# Minibinder design against a Copia-like protein from Cuscuta europaea

The target was a retrotransposon Copia-like N-terminal domain-containing protein from Cuscuta europaea, or possibly one domain of it. The site was a mostly helical, hydrophobic surface bordered by acidic residues. All structures and effects described here came from computational prediction, and binding was never measured.

Target sequence: MLNPSQFPEKLDGSNYLVWRDQVMDLLFGAHLDQYIDKNTNPPPKNEADNLLRWNRQDRLLRHTLVSSLSSACKPLVGSSKTSASVWKTLEPLYGTRSASKIRSLKDQFRHMKQGSQPVSEYLHHLHTLADELAMAGRPVDDGDFAIQALEGLRPEFEAMENSIRPDEVTFEDAQERSLESHRRCNCERSCC

Starting binder: MSKKERKRARVRYLYRKYQNLKRKTHIVYNGVPGFSPKFKRRLKKVQLKILRKAKRAYERAKS

Computed backbone of the complex, before any changes:
Amino acid sequence: MLNPSQFPEKLDGSNYLVWRDQVMDLLFGAHLDQYIDKNTNPPPKNEADNLLRWNRQDRLLRHTLVSSLSSACKPLVGSSKTSASVWKTLEPLYGTRSASKIRSLKDQFRHMKQGSQPVSEYLHHLHTLADELAMAGRPVDDGDFAIQALEGLRPEFEAMENSIRPDEVTFEDAQERSLESHRRCNCERSCC
Amino acid sequence: MSKKERKRARVRYLYRKYQNLKRKTHIVYNGVPGFSPKFKRRLKKVQLKILRKAKRAYERAKS
């Protein structure tokens, strides 16, 4: 029998993959995974005592599963009479929503820009988005991280290089301007 | 635009793209305080691959 305190955070649509994995581990450890397995049938009707015990245990498990759902999620499985039916109903509802959430996080990652923040803050925020994707089971490839980190840098770095043409000025001259701009870039004037 | 002028324009574009990318990889690498040394090494390795690809494109266009 499962203790309700062993269950993870309530399912709220944004954490389906984590909730599913944790619940699966609990059910397997308690030898209750058979109640949600699509290939497992209840005992036959001619084994009345075994069927009764199955139905009683399934009702308890169903109650525990439903209790692990948020208030918004509970009505979605209200017509599901068995633990297997609850489980089967949640996959298409939240599997798709989890995919949408992952897609949203990926879009945020790709559109992340340094803006007005320091480079270190920008890189930290980008790394946080990558961590959120990893927790959702979709870790960001190091290549994608590197590309986005480079592409999201503040335009002023690009504008400064573009304003110093290699064929018109020496590298030493560009370094002199960069040193002065560094002192002035802590103020707003050199950014225009 | 003549064929020769198009080649020169492409070479200038690739040169600027490579130099800008070189500077950006330096900024990102030095801007990763608090990341693990293992992650910084992996990030640097990927950044160098990207930079090397841009350098080769410039060298091919320059002839």

The binder had two helices joined by a loop. Its first helix lay against target L150, L153 and F157, its loop reached target H127, and its second helix covered target D142, F145 and A146. Each candidate was made from and compared with the parent, the best design up to that point.

## 1. K24N/L43R

K24N/L43R was predicted to diminish binding. In the parent, first-helix K24 rested on target L153, and second-helix L43 on target F145 and A146. The candidate could not be placed reliably. Arginine plausibly suited that nonpolar patch poorly, though the shorter asparagine may also have contributed.

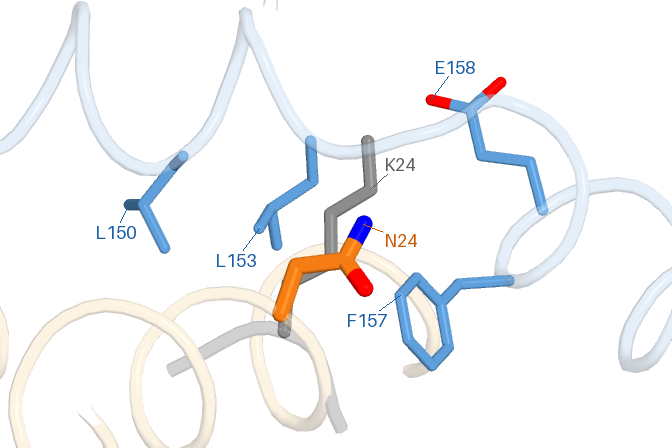
K24N laid onto the parent's pose near target L153, F157 and E158, with the old side chain gray, the new one orange and target residues blue. Throughout, dashed lines are the polar contacts of just the one model drawn; the discussion ignores those that don't recur across predictions.

## 2. R23I/K24H

The predicted effect of R23I/K24H was negative. Binder R23 had touched target F157 and formed a salt bridge with E161, beside the contact of binder K24 with target L153. No dependable pose emerged after both long, basic side chains were replaced, so their roles could not be separated.

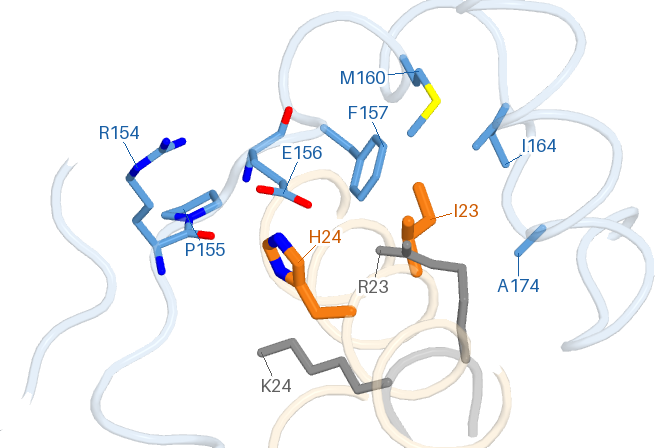
R23I and K24H, with target residues including E156, F157 and M160.

## 3. R23L/I50T

R23L/I50T was also predicted to diminish binding, and its placement was uncertain. Leucine could not reproduce the parent's salt bridge from R23 to target E161. In the second helix, threonine put a hydroxyl where I50 had grazed target A146, I147 and L150, perhaps a poor match for those nonpolar neighbours.

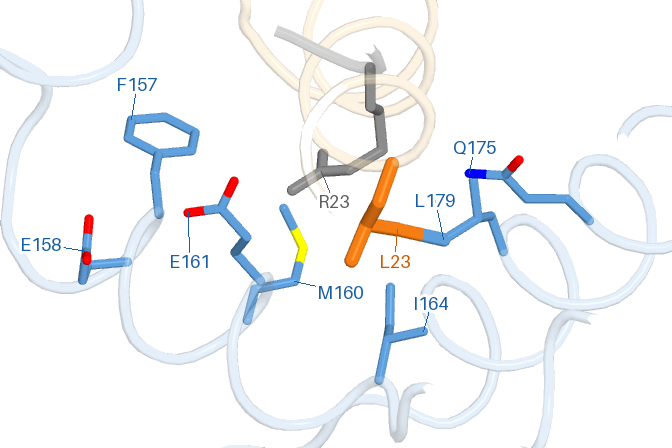
R23L, with target residues including F157, M160 and E161.

## 4. Q19T/V46Q

For Q19T/V46Q, the predicted effect was negative. First-helix Q19 had only brushed target E161, whereas second-helix V46 sat against target D142, G143 and A146. The candidate had no trustworthy pose, but a longer, polar glutamine may have fitted badly against these small residues.

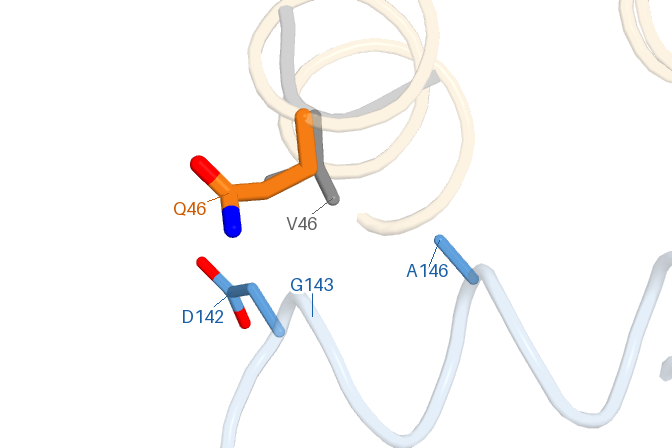
V46Q laid onto the parent's pose beside target D142, G143 and A146.

## 5. F35M/V46N

Binding was predicted to diminish with F35M/V46N. The binder's loop lost the ring that had leaned on target H127, and an amide replaced the valine facing target D142, G143 and A146. Either change could have weakened packing, and the modelled complex was too uncertain to distinguish them.

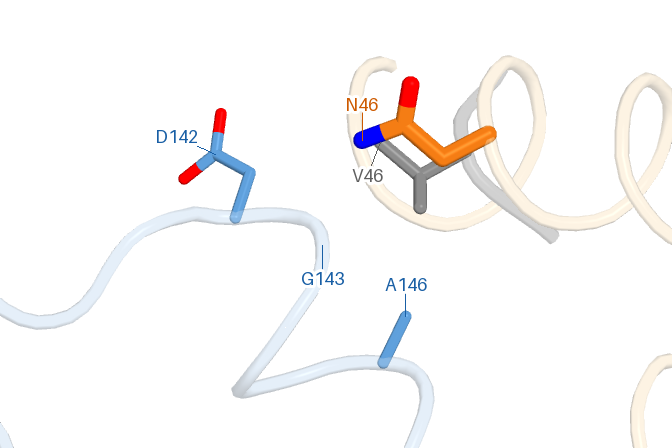
V46N superimposed on the parent's pose near target D142, G143 and A146.

## 6. L43N/Q47N

L43N/Q47N had a negative predicted effect, with no well-defined binding position. Binder L43 had covered target F145 and A146, while Q47, a helical turn away, just reached target A146 and L150. Two short, polar side chains probably offered this hydrophobic surface too little to pack against.

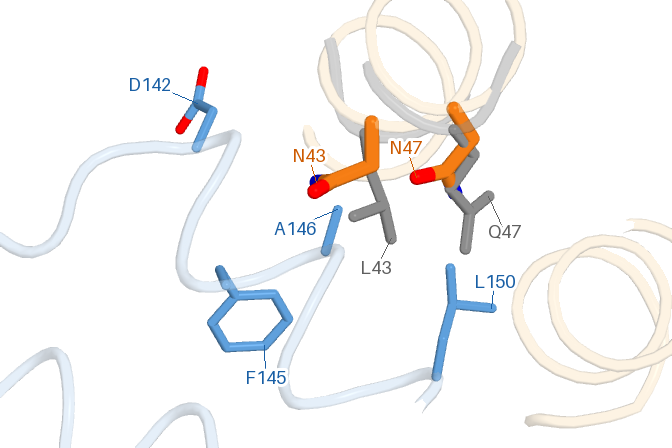
L43N and Q47N laid onto the parent's pose near target F145, A146 and L150.

## 7. V28I/R42K

V28I/R42K was predicted to diminish binding. First-helix V28 had nestled among target A149, L150 and L153, and second-helix R42 had formed a salt bridge with target D142. Both mutations were conservative, yet the candidate lacked a reliable pose. The contacts did not explain why.

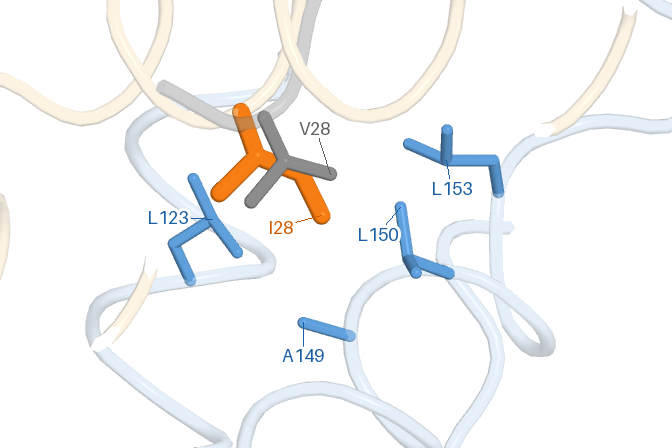
V28I overlaid on the parent's pose among target L123, A149, L150 and L153.

## 8. R16W/I27F

The prediction for R16W/I27F was negative. In the first helix, R16 had skimmed target E161, and I27 had fitted against target V119, L153 and F157. Phenylalanine may have been too bulky there, although the uncertain pose and the accompanying tryptophan left this unresolved.

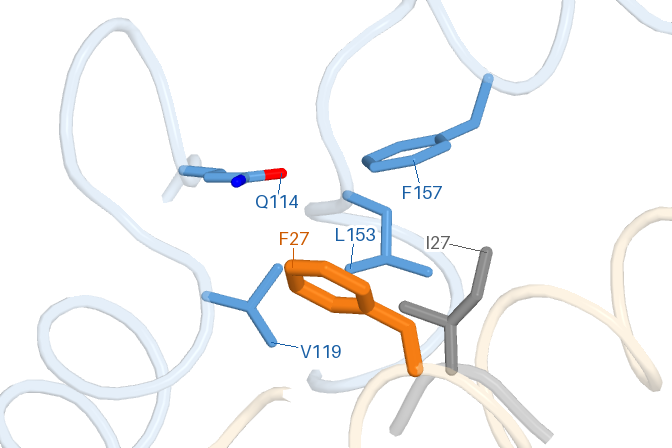
I27F laid onto the parent's pose near target V119, L153 and F157.

## 9. R16E/L43T

With R16E/L43T, binding was predicted to diminish, and the binder found no convincing position. Glutamate reversed a charge near target E161, while threonine shortened the side chain facing target F145 and A146. Every polar replacement of L43 had fared poorly, suggesting a need for hydrophobic packing, though each came with another mutation.

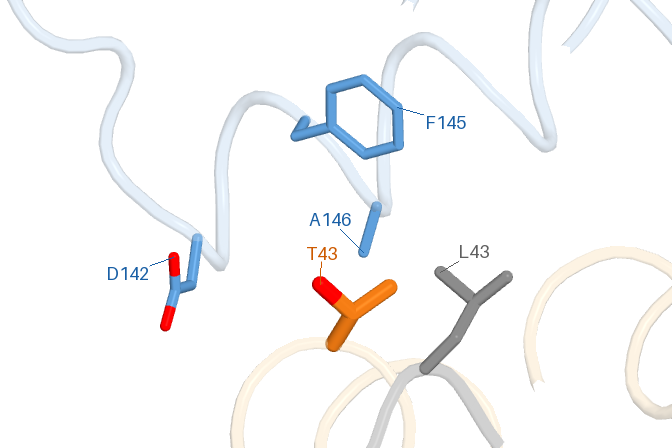
L43T beside target D142, F145 and A146.

## 10. F35V/R42K

F35V/R42K gave a negative predicted effect. Valine removed the ring next to target H127, and lysine kept the charge facing target D142 but lacked arginine's broad hydrogen-bonding group. Either loss might have mattered, as no firm pose was available to judge from. The starting design remained the parent.

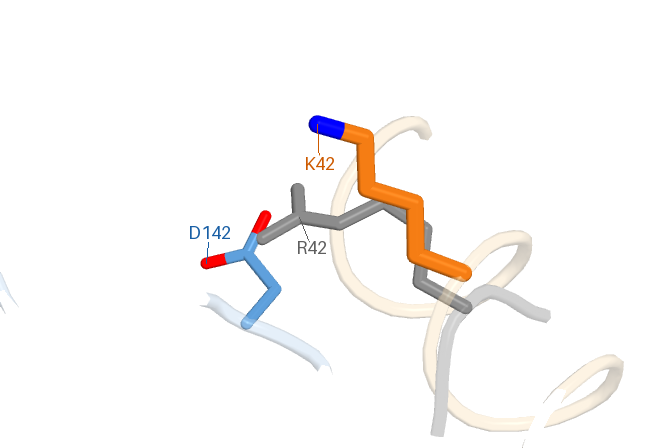
R42K with target D142.

## 11. P33L/F39R

P33L/F39R was predicted to leave binding about unchanged and was not kept. Second-helix F39 had packed against target H127 and F145. In a shifted pose, R39 instead hydrogen-bonded to H127 and formed a salt bridge with target D142, while binder R42 lost its packing there. Loop position 33 swapped a faint contact with target S120 for one with H127. The polar gains may have offset the lost packing.

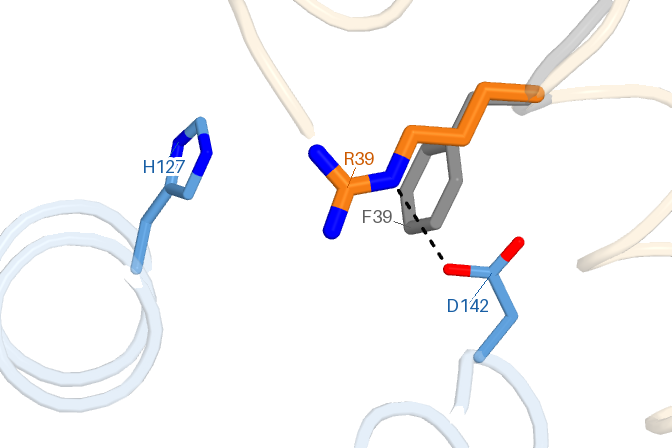
F39R with target H127 and D142, the parent laid onto the new pose.

## 12. R23H/Q47L

R23H/Q47L was predicted to boost binding greatly, and this candidate became the parent. Where Q47 had hardly reached target A146 and L150, L47 packed against both. The pose shifted, and binder I50 also settled onto L150. H23 gave up arginine's packing on target F157 and its salt bridge with E161, keeping only a light touch on the latter. Better hydrophobic coverage by the second helix was a likely explanation, although neither mutation was tested alone.

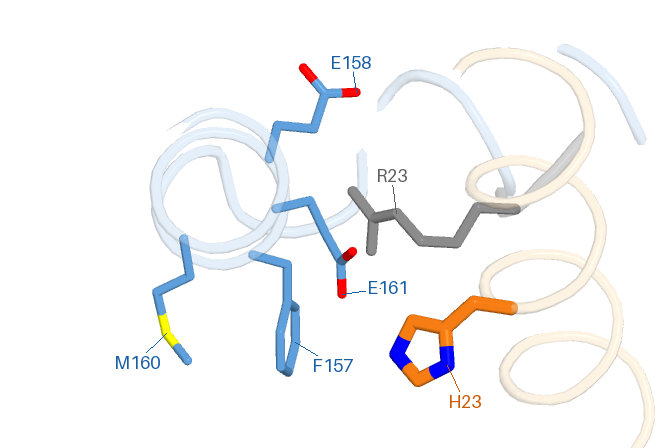
R23H with target F157, E158, M160 and E161.

## 13. F35W/V46A

The predicted effect of F35W/V46A was positive, and both mutations were carried forward. W35 kept the parent's packing against target L123 and H127 and added a hydrogen bond to H127, something an indole NH can supply and a phenyl ring cannot. A46 still touched target D142 but no longer G143 or A146. As the pose adjusted, binder K24 gained contact with target F157, and binder I50 with target I147. The hydrogen bond, the room freed by alanine, or both may have helped.

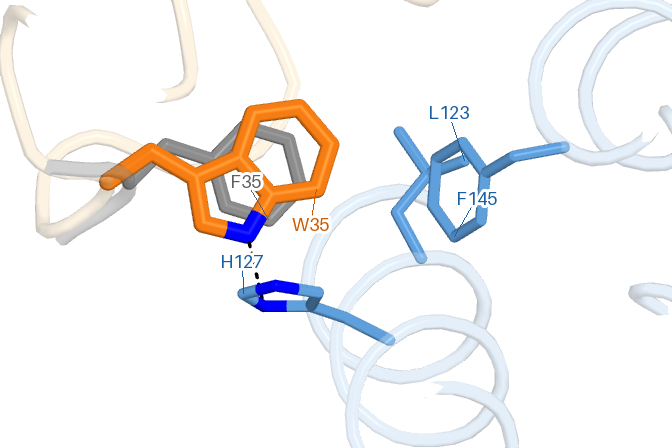
F35W with target L123, H127 and F145, the parent laid onto the new pose.

## 14. K24V/W35L

K24V/W35L was predicted to diminish binding sharply, leaving no credible pose. In the parent, K24 lay across target L153 and F157 and formed a salt bridge with E158, a double role that short, uncharged valine could not fill. Leucine likewise could not supply the hydrogen bond from W35 to target H127. Weakening two separate anchors may explain the size of the drop.

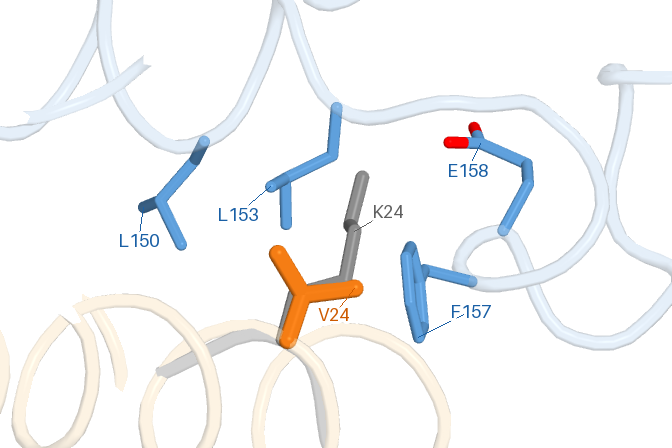
K24V laid onto the parent's pose near target L153, F157 and E158.

## 15. L21R/W35M

For L21R/W35M, the predicted effect was negative. First-helix position 21 traded packing on target L150 for a salt bridge with E151. M35 still touched target H127 but lost the hydrogen bond and the L123 contact. The pose moved, and binder K24, T25 and V32 lost their packing on target F157, L150 and S120, respectively. The new charge pair apparently did not make up for these losses.

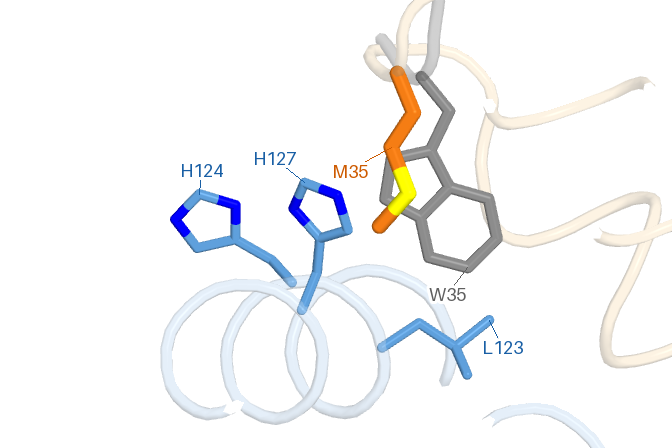
W35M with target L123, H124 and H127, the parent overlaid on the new pose.

## 16. K17H/A46L

Binding was predicted to diminish with K17H/A46L. First-helix position 17 lost a marginal contact with target E161, and L46 reached target G143 as well as D142. In the altered pose, however, binder H23, K24 and I27 all lost their packing on target F157. The larger side chain at 46 may have tilted the first helix away.

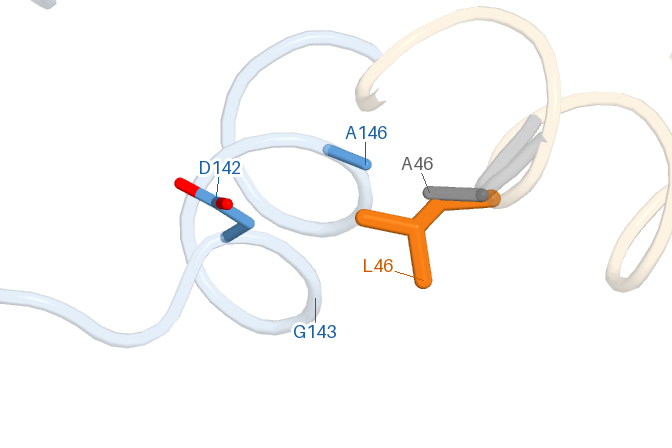
A46L with target D142, G143 and A146, the parent laid onto the new pose.

## 17. K17H/N20I

The predicted effect of K17H/N20I was roughly neutral, so the parent stayed. First-helix N20 had hydrogen-bonded to the backbone of target E158 and touched E158, A159 and E161. After a shift in pose, I20 merely brushed E161 and H17 made no lasting contact. These edge interactions seemed dispensable, which also pointed to A46L as the likelier cause of the previous result.

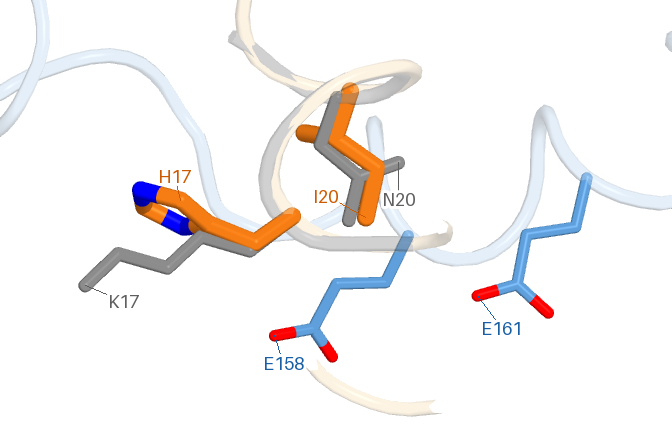
N20I and K17H with target E158 and E161, the parent superimposed on the new pose.

## 18. W35M/I50M

W35M/I50M was predicted to diminish binding. M35 retained packing on target L123 and H127, as did M50 on target A146, I147 and L150. The hydrogen bond to H127 disappeared, however, and binder V32 came off target S120 as the pose shifted. A looser loop was a plausible cause, though the flexible methionine at 50 may have added a cost.

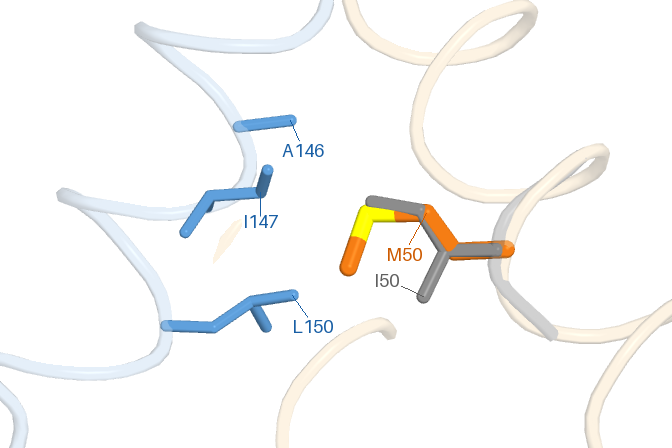
I50M with target A146, I147 and L150, the parent laid onto the new pose.

## The best design

Candidate 13 was the best overall, carrying R23H/F35W/V46A/Q47L. It was predicted to bind far better than the starting design, and its interface was modelled with confidence.

Final binder: MSKKERKRARVRYLYRKYQNLKHKTHIVYNGVPGWSPKFKRRLKKALLKILRKAKRAYERAKS

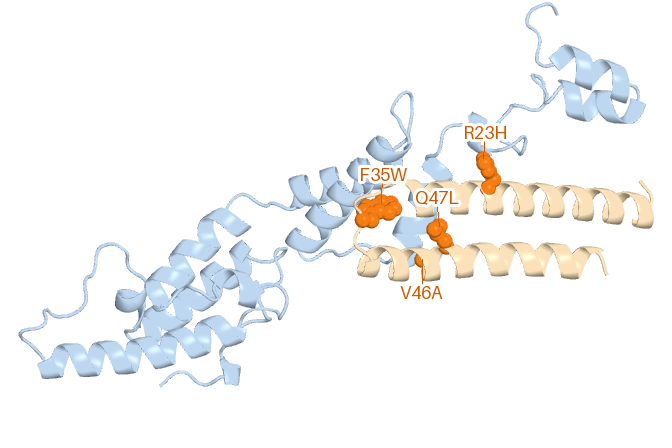
The final complex, with the target pale blue, the binder pale orange and the side chains of R23H/F35W/V46A/Q47L as orange spheres.

## What the predictions favored

Because mutations came in pairs, preferences at single positions remained inferences. The predictions favored a continuous aliphatic face on the binder: L43, L47 and I50 over the target surface from F145 to L150, and L21, I27 and V28 around target L150, L153 and F157. Around that core they favored a large aromatic able to hydrogen-bond at binder position 35, facing target H127, and a small nonpolar residue at 46. Long, basic side chains suited the acidic rim, with binder K24 reaching target E158 and binder R42 paired with target D142.

Binder positions 17, 20, 33 and 39 tolerated change in at least one pairing, and the salt bridge from position 23 was not essential. The predictions argued against polar residues at 43, polar or bulky ones at 46, nonaromatic ones at 35 and shorter, uncharged ones at 24. More tentatively, they disfavored extra bulk at 27 or 28 and lysine at 42.